# Side-chain changes in a minibinder against Perkinsus FAM136A

The starting design is a 78-residue minibinder that lays two helices against a mostly helical target, FAM136A from Perkinsus (possibly a single domain of it).

Target: MTDEFRNAQSELNAKVEKMSDLIQIRLLKVGRKVAAQTLKCFDTNGDDYKAVERCQQDAAQPAMKLQQELQHDSQAVSNMIQSCVNACMPASGSNSELMANPETRKAVEAEFDRCAAKCVRDAMPKFDQLEKTSLASIDRVAKE

Starting binder: GMKEPLIRVTRRNISLLKIWLEILGILRGPARFMGREEEEEEIERLEAKFKRQLKEAQELLVKYEAEDEEERREFRRR

Structure prediction before any mutation:
């Protein structure tokens, strides 16, 4: 029995946790900027409450688009992992018959282990790209 | 209103945390199937962290949305 799945899973857990923490912290910059712009709408539009509301909606638009980008990109990685793991599952409707034989069960479990470990390893570059893309999008919106 | 930025940030955090939990749930299945208790426990520890953050964010969102609605009510009364 190899430690291949364990090593891959531990590395992926660390990456997901680090990326989540970093994205949360970086998003505060966007929140701070939108809050400042939202407050400025009163300075620019005075007592015209309709103009203030329109201004505040405009200030929120880049953050709304950013949310959609981050959700879409993150969901795509989730879908890829789900697809990969699903392909590792035994396709046979006679799975219980296969598992009744100890030697067959051991072979099925070993193949699943190798397949699942590959899914985890293949996910790592997807998370690396997701982090890079997400931080770039956040920084772009925060800078404007 | 003035709570809109907080509502946006909170909704975004909730959406991302749900996706992270989805990914961890997908990965927990293989670990459980193979009887990999240590790996399953590592995933569960991280899931617990994200679930706590998700609960806190959901509570904040309810608060911010209620405050935003009250602000809009007061603004329209003027």
């Amino acid at each position: 029995m190899t430690d291949e799945f364990r090593n891959a899973q531990s590395e992926l857990n660390a990456k997901v946790e680090k990326m989540s923490d970093l994205i949360q912290i970086r998003l505060l910059k966007v929140g701070r900027k939108v809050a400042a712009q939202t407050l400025k709408c009163f300075d620019t539009n005075g007592d015209d409450y309709k103009a203030v509301e329109r201004c505040q909606q405009d200030a929120a638009q880049p953050a709304m688009k950013l949310q959609q980008e981050l959700q879409h990109d993150s969901q795509a990685v989730s879908n890829m992992i789900q697809s990969c793991v699903n392909a590792c599952m035994p396709a046979s409707g006679s799975n219980s018959e296969l598992m009744a034989n100890p030697e067959t069960r051991k072979a099925v479990e070993a193949e699943f282990d190798r397949c699942a470990a590959k899914c985890v390893r293949d996910a790592m570059p997807k998370f690396d790209q997701l982090e890079k893309t997400s931080l770039a999008s956040i920084d772009r919106v925060a800078k404007e | 209103g003035m709570k809109e930025p907080l509502i946006r940030v909170t909704r975004r955090n909730i959406s991302l945390l749900k996706i992270w939990l989805e990914i961890l749930g997908i990965l927990r299945g293989p670990a459980r199937f193979m009887g990999r208790e240590e790996e399953e426990e590592e995933i569960e520890r991280l899931e617990a962290k994200f679930k706590r953050q998700l609960k806190e964010a959901q509570e904040l969102l309810v608060k911010y949305e209620a405050e935003d609605e009250e602000e809009r009510r007061e603004f329209r009364r003027r």

Helix 1 supplies most of the interface, running from target Val34 and Ala35, past Leu70 and Ser74, to Phe112. Helix 2 returns along the target's first helix and forms salt bridges with its Arg6, Glu17 and Asp21. None of these binders has been made or assayed, so all structures and binding effects are predictions. Each variant is built on and compared with the reference, the best design up to that point.

## The N-terminal half of helix 1

L16V shortens a binder leucine that rests against target Leu70. Predicted affinity falls sharply. Valine keeps no steady contact, and binder Trp20 also loses target Ser74. Leucine's extra reach probably matters, and a β-branched residue is less comfortable in a helix.

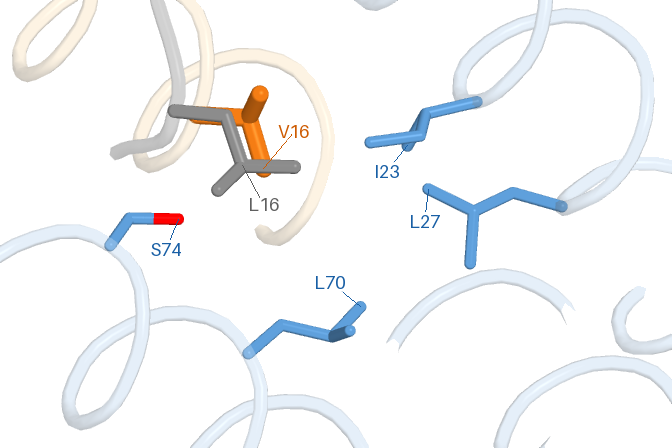
L16V near target Ile23, Leu27, Leu70 and Ser74, with the old side chain gray, the new one orange and target residues blue. Only one of the repeated predictions is pictured each time, with dashes for its possible hydrogen bonds; a bond that most other predictions lack is treated as absent in the text.

P5Y puts an aromatic ring where the binder's proline meets target Val34 and Ala35. This variant scores below the reference. Tyrosine touches target Gly31 and Val34 and hydrogen-bonds to the Gly31 backbone, but leaves Ala35. The ring may be too bulky to sit close against such small residues.

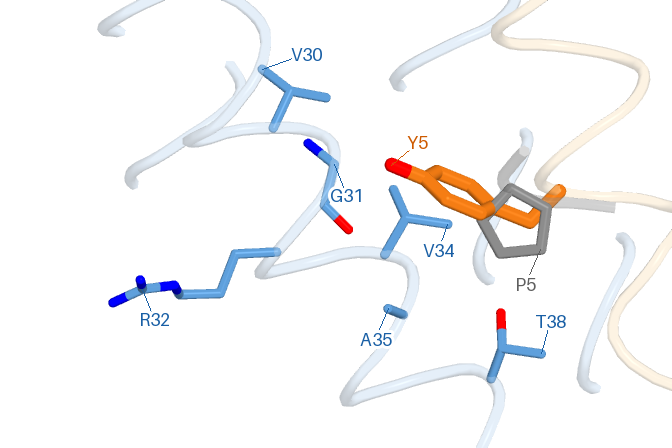
P5Y beside target Gly31, Val34 and Ala35.

L17E charges a binder position that only grazes target Ser20 and Gln24. It is predicted to be tolerated, with no gain to justify keeping it. Glutamate finds no lasting partner, consistent with a peripheral position.

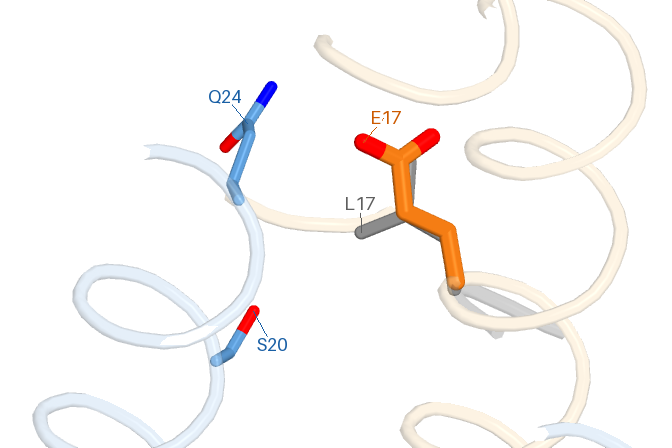
L17E with target Ser20 and Gln24.

R8Q replaces a binder arginine lying against target Met64. The predicted effect is positive, and Gln8 enters the reference. Glutamine only brushes target Ala63, Met64 and Gln67, but new contacts appear nearby: binder Glu4 reaches target Ala60, and binder Arg12 hydrogen-bonds to the backbone of target Ala63. A shorter, neutral side chain may let the helix settle against this largely nonpolar patch.

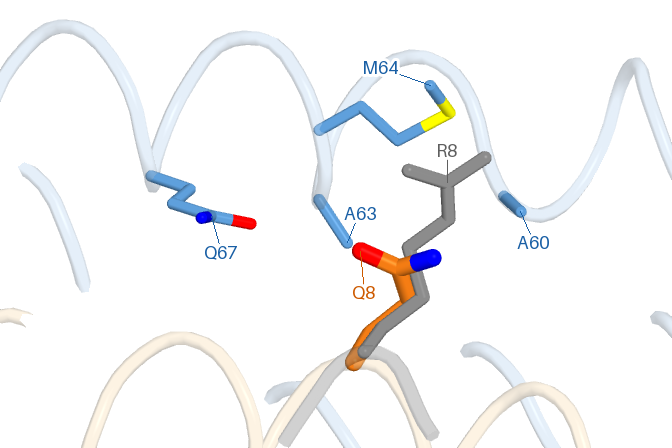
R8Q facing target Ala60, Ala63, Met64 and Gln67.

## Around the turn between the helices

L16I/F33V/R36N changes three binder residues: Leu16 on target Leu70, Phe33 on target Phe112, and Arg36, which touches target Thr2 and Phe5 and pairs with Asp113. The variant scores far below the reference. No reliable pose emerges, so there are no new contacts to interpret. Another β-branched residue at 16 is a suspect after L16V, but the substitutions cannot be separated here.

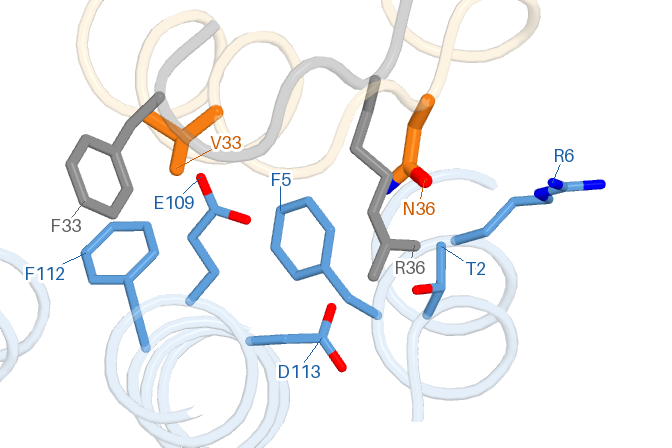
R36N and F33V near target Thr2, Phe5, Phe112 and Asp113.

F33W enlarges the binder ring that leans on target Phe112. Predicted affinity holds level, and Phe33 stays. Tryptophan keeps Phe112 and adds target Pro90 and Glu109, so there seems to be room here but little reward for filling it.

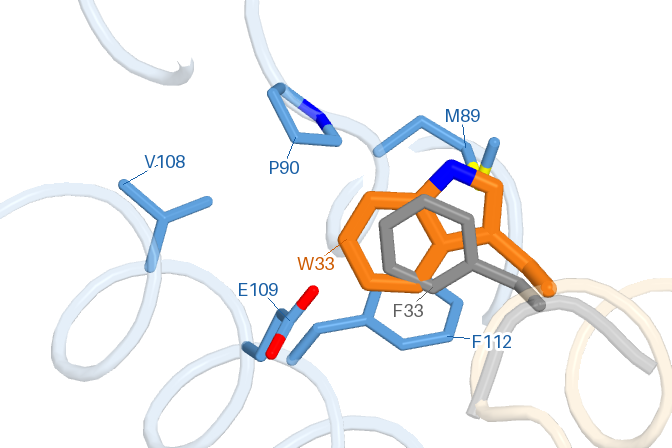
F33W among target Pro90, Glu109 and Phe112.

P30E swaps out the binder proline that contacts target Val85 and Phe112. It is predicted to be very damaging. Glutamate lies against target Phe112 and Ala116 and loses Val85. The likely cost is stripping water from a carboxylate in nonpolar surroundings with no compensating charge.

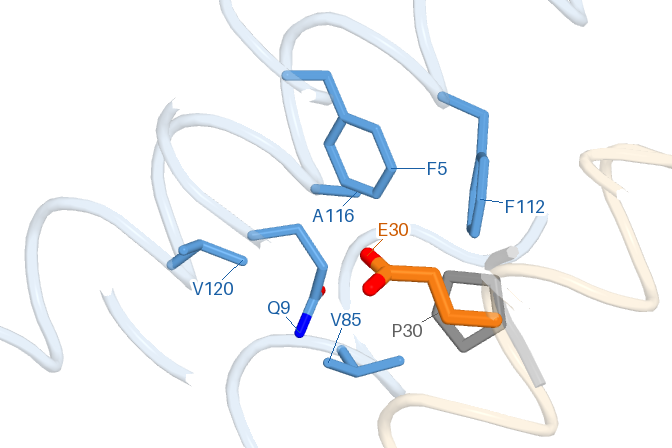
P30E with target Val85, Phe112 and Ala116.

## The binder's two ends

P5A alters the binder proline that, in the current reference, touches target Gly31, Val34 and Ala35. Predicted affinity rises, and Ala5 is carried forward alongside Gln8. Alanine keeps all three contacts, while binder Glu4 gains target Val34, Gln8 gains target Ala60, and Arg12 hydrogen-bonds to target Gln67. Unlike tyrosine, a methyl group plausibly lets the helix lie close, and it frees the backbone from proline's constraint.

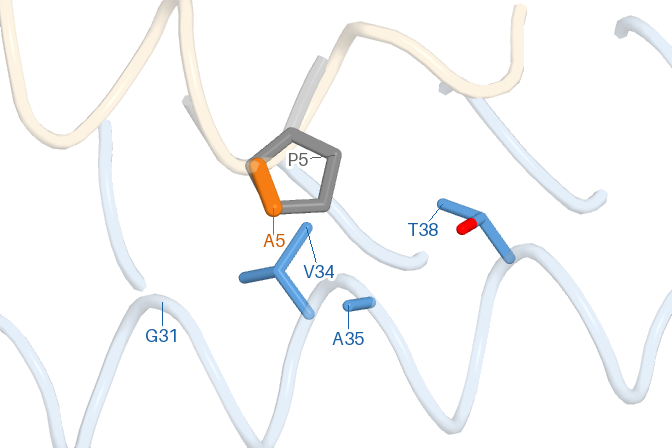
P5A against target Gly31, Val34 and Ala35.

At the far end of helix 2, R76H replaces a binder arginine that now forms a salt bridge with target Glu53. The predicted effect is negative. Histidine makes no stable contact, presumably because it is shorter and mostly uncharged.

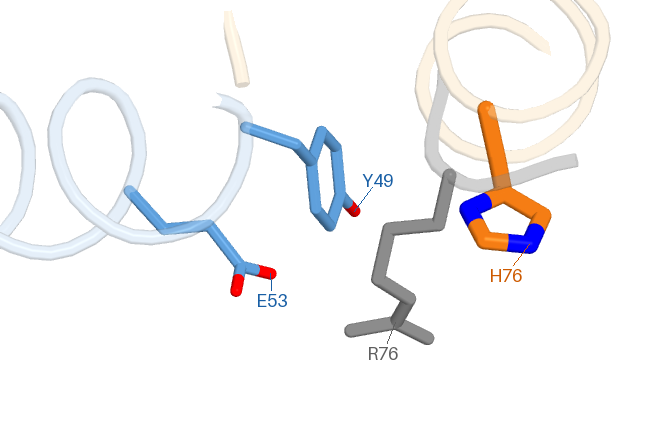
R76H near target Tyr49 and Glu53.

A5F/Q8Y/R78W introduces three aromatics. Beforehand, binder Ala5 sits on target Gly31, Val34 and Ala35, Gln8 on target Ala60 and Ala63, and Arg78 skims target Tyr49. Predicted affinity falls steeply. Phe5 retains only Gly31, Tyr8 contacts target Ala63 and Met64, and Trp78 engages nothing consistently. Binder Met2 also leaves target Leu39 and Phe42. Bulk may be lifting the N-terminus away, as would fit P5Y, though no single substitution can be blamed.

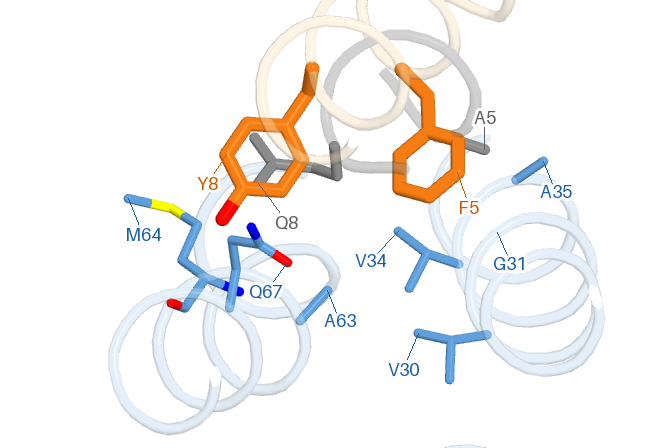
Q8Y and A5F near target Gly31, Val34, Ala35, Ala63 and Met64.

Q8R restores the original arginine in place of the binder glutamine touching target Ala60 and Ala63. It scores below the reference. Arginine contacts target Ala60 and Met64, while the links from binder Glu4 to target Val34 and from binder Arg12 to target Gln67 disappear. Glutamine is thus preferred with either proline or alanine at 5, perhaps because its neighbors seat better.

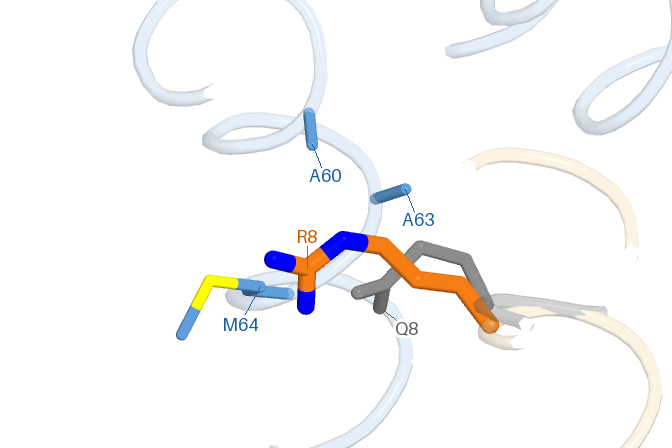
Q8R with target Ala60, Ala63 and Met64.

## The central face of helix 1 and the adjoining turn

W20Y changes the binder tryptophan that touches target Met19, Ser20, Ser74 and Leu130 and hydrogen-bonds to Ser20. The predicted effect is strongly negative. Tyrosine contacts target Val16, Met19 and Ser20 but gives up Ser74, Leu130 and the hydrogen bond. With these neighbors, the smaller ring apparently spans the space between the target's helices less well.

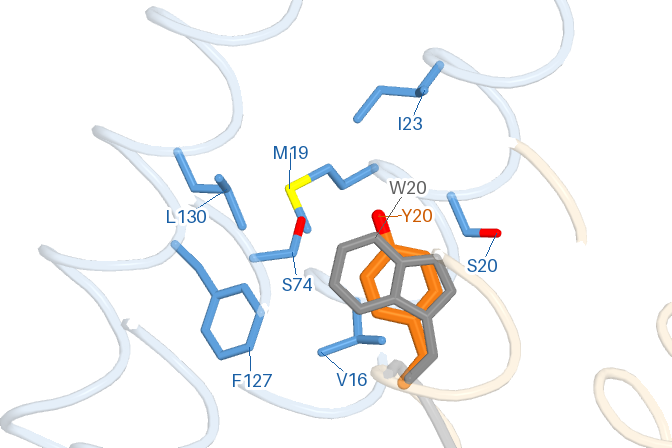
W20Y among target Val16, Met19, Ser20, Ser74 and Leu130.

I19V/W20Y/F50L combines that substitution with changes to binder Ile19, on target Gln71 and Ser74, and binder Phe50, on target Val16 and Ser20. This too scores far below the reference. Val19 keeps only Ser74, Tyr20 meets target Val16, Met19 and Phe127, and Leu50 hardly reaches its partners. All three side chains shrink, which may leave the center underfilled, but W20Y alone could account for the drop.

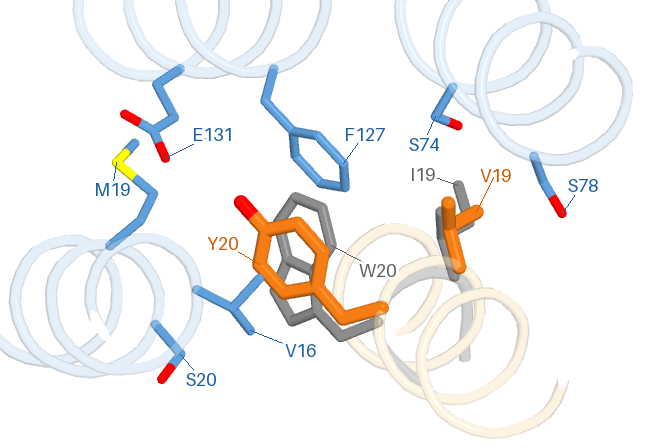
W20Y and I19V near target Val16, Met19, Ser74 and Phe127.

E22Q neutralizes a binder glutamate that hydrogen-bonds to target Gln75 and Ser78. The predicted effect is neutral, and the reference is unchanged. Glutamine keeps the bond to Ser78, suggesting that the charge is dispensable.

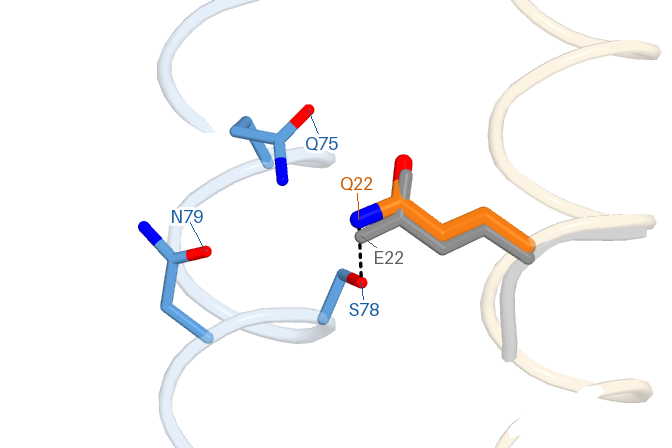
E22Q beside target Gln75 and Ser78.

P30S places a small polar residue where the binder's proline meets target Val85 and Phe112. It scores level with the reference and is not retained. Serine touches target Phe5 and Phe112. Since it loses Val85 just as glutamate does, the penalty for P30E more likely comes from charge or size than from removing proline.

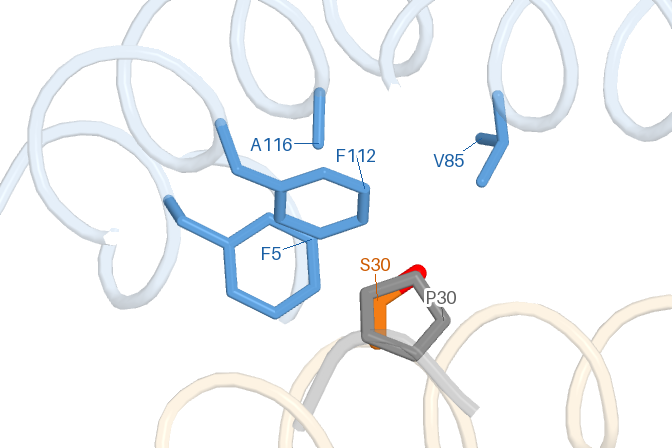
P30S with target Phe5, Val85 and Phe112.

S15K lengthens a binder serine that hydrogen-bonds to target Gln71. Predicted affinity falls. Lysine lies against target Gln67 instead, and binder Arg12 loses its bond to that residue. A long cation may suit this pair of glutamines less well than a compact hydroxyl.

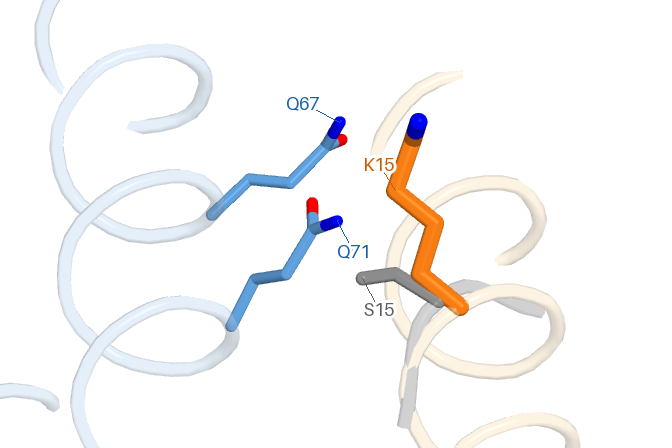
S15K near target Gln67 and Gln71.

R36N, now alone, replaces a binder arginine that pairs with target Asp113 but also sits near the like charge of target Arg6. It is predicted to be tolerated, without improvement, so Arg36 remains. Asparagine hydrogen-bonds to Arg6, which, with the repulsion relieved, may offset the lost salt bridge. This shifts suspicion for the L16I/F33V/R36N result toward the other two substitutions.

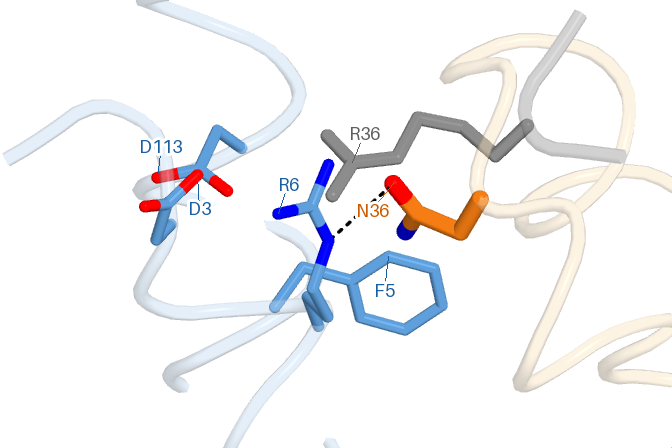
R36N with target Arg6 and Asp113.

R12I/W20Y/P30A changes three points along helix 1. Binder Arg12 touches target Leu27 and hydrogen-bonds to Gln67 and the Ala63 backbone. Binder Trp20 contacts target Met19, Ser20, Ser74 and Leu130, and binder Pro30 meets target Val85 and Phe112. The combination is predicted to be advantageous and becomes the reference. Ile12 nestles against target Leu27, Leu66 and Gln67, Tyr20 against target Val16, Met19 and Ser20, and Ala30 against target Phe112.

Isoleucine plausibly suits the two leucines, and alanine should favor a regular helix, but neither is tried alone. Tyr20 has the same partners as in the damaging single substitution, so its contacts don't explain the reversal. The other changes may outweigh its cost or alter how it fits.

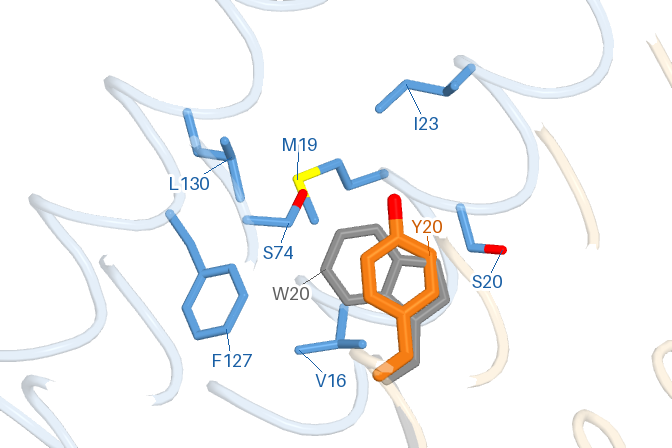
W20Y, from R12I/W20Y/P30A, near target Val16, Met19 and Ser20.

## What FAM136A wants from a binder

The best design overall carries P5A/R8Q/R12I/W20Y/P30A and scores far above the start, with a confidently predicted interface.

Final binder: GMKEALIQVTRINISLLKIYLEILGILRGAARFMGREEEEEEIERLEAKFKRQLKEAQELLVKYEAEDEEERREFRRR

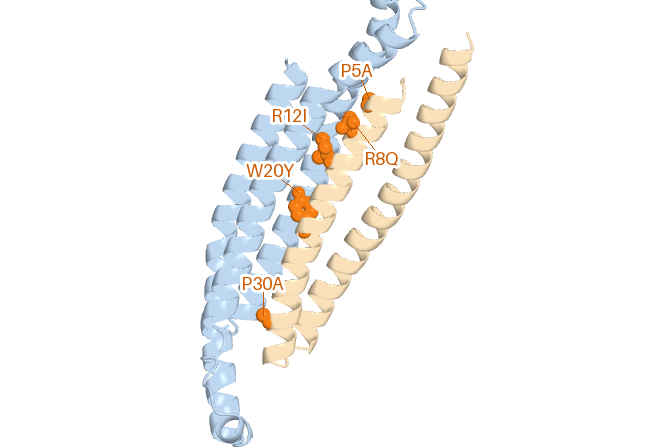
The final complex, with the target pale blue, the binder pale orange and side chains that differ from the start as orange spheres.

The predictions favor a close-lying helix 1, with alanine at binder position 5 against target Gly31, Val34 and Ala35, and glutamine over arginine at 8. In the middle, they favor Leu16 reaching target Leu70 and serine over lysine at 15. Position 20 holds a large aromatic: tryptophan is preferred in the direct comparison, and tyrosine comes out ahead only in company with Ile12 and Ala30. Position 30, facing target Phe112, suits a small, uncharged residue, and arginine at 76 supplies a useful salt bridge to target Glu53.

Binder positions 17, 22, 33 and 36 each accept the single substitution tried there. The predictions argue against aromatic bulk at 5, shortening Leu16, a carboxylate at 30, and shrinking the central side chains together.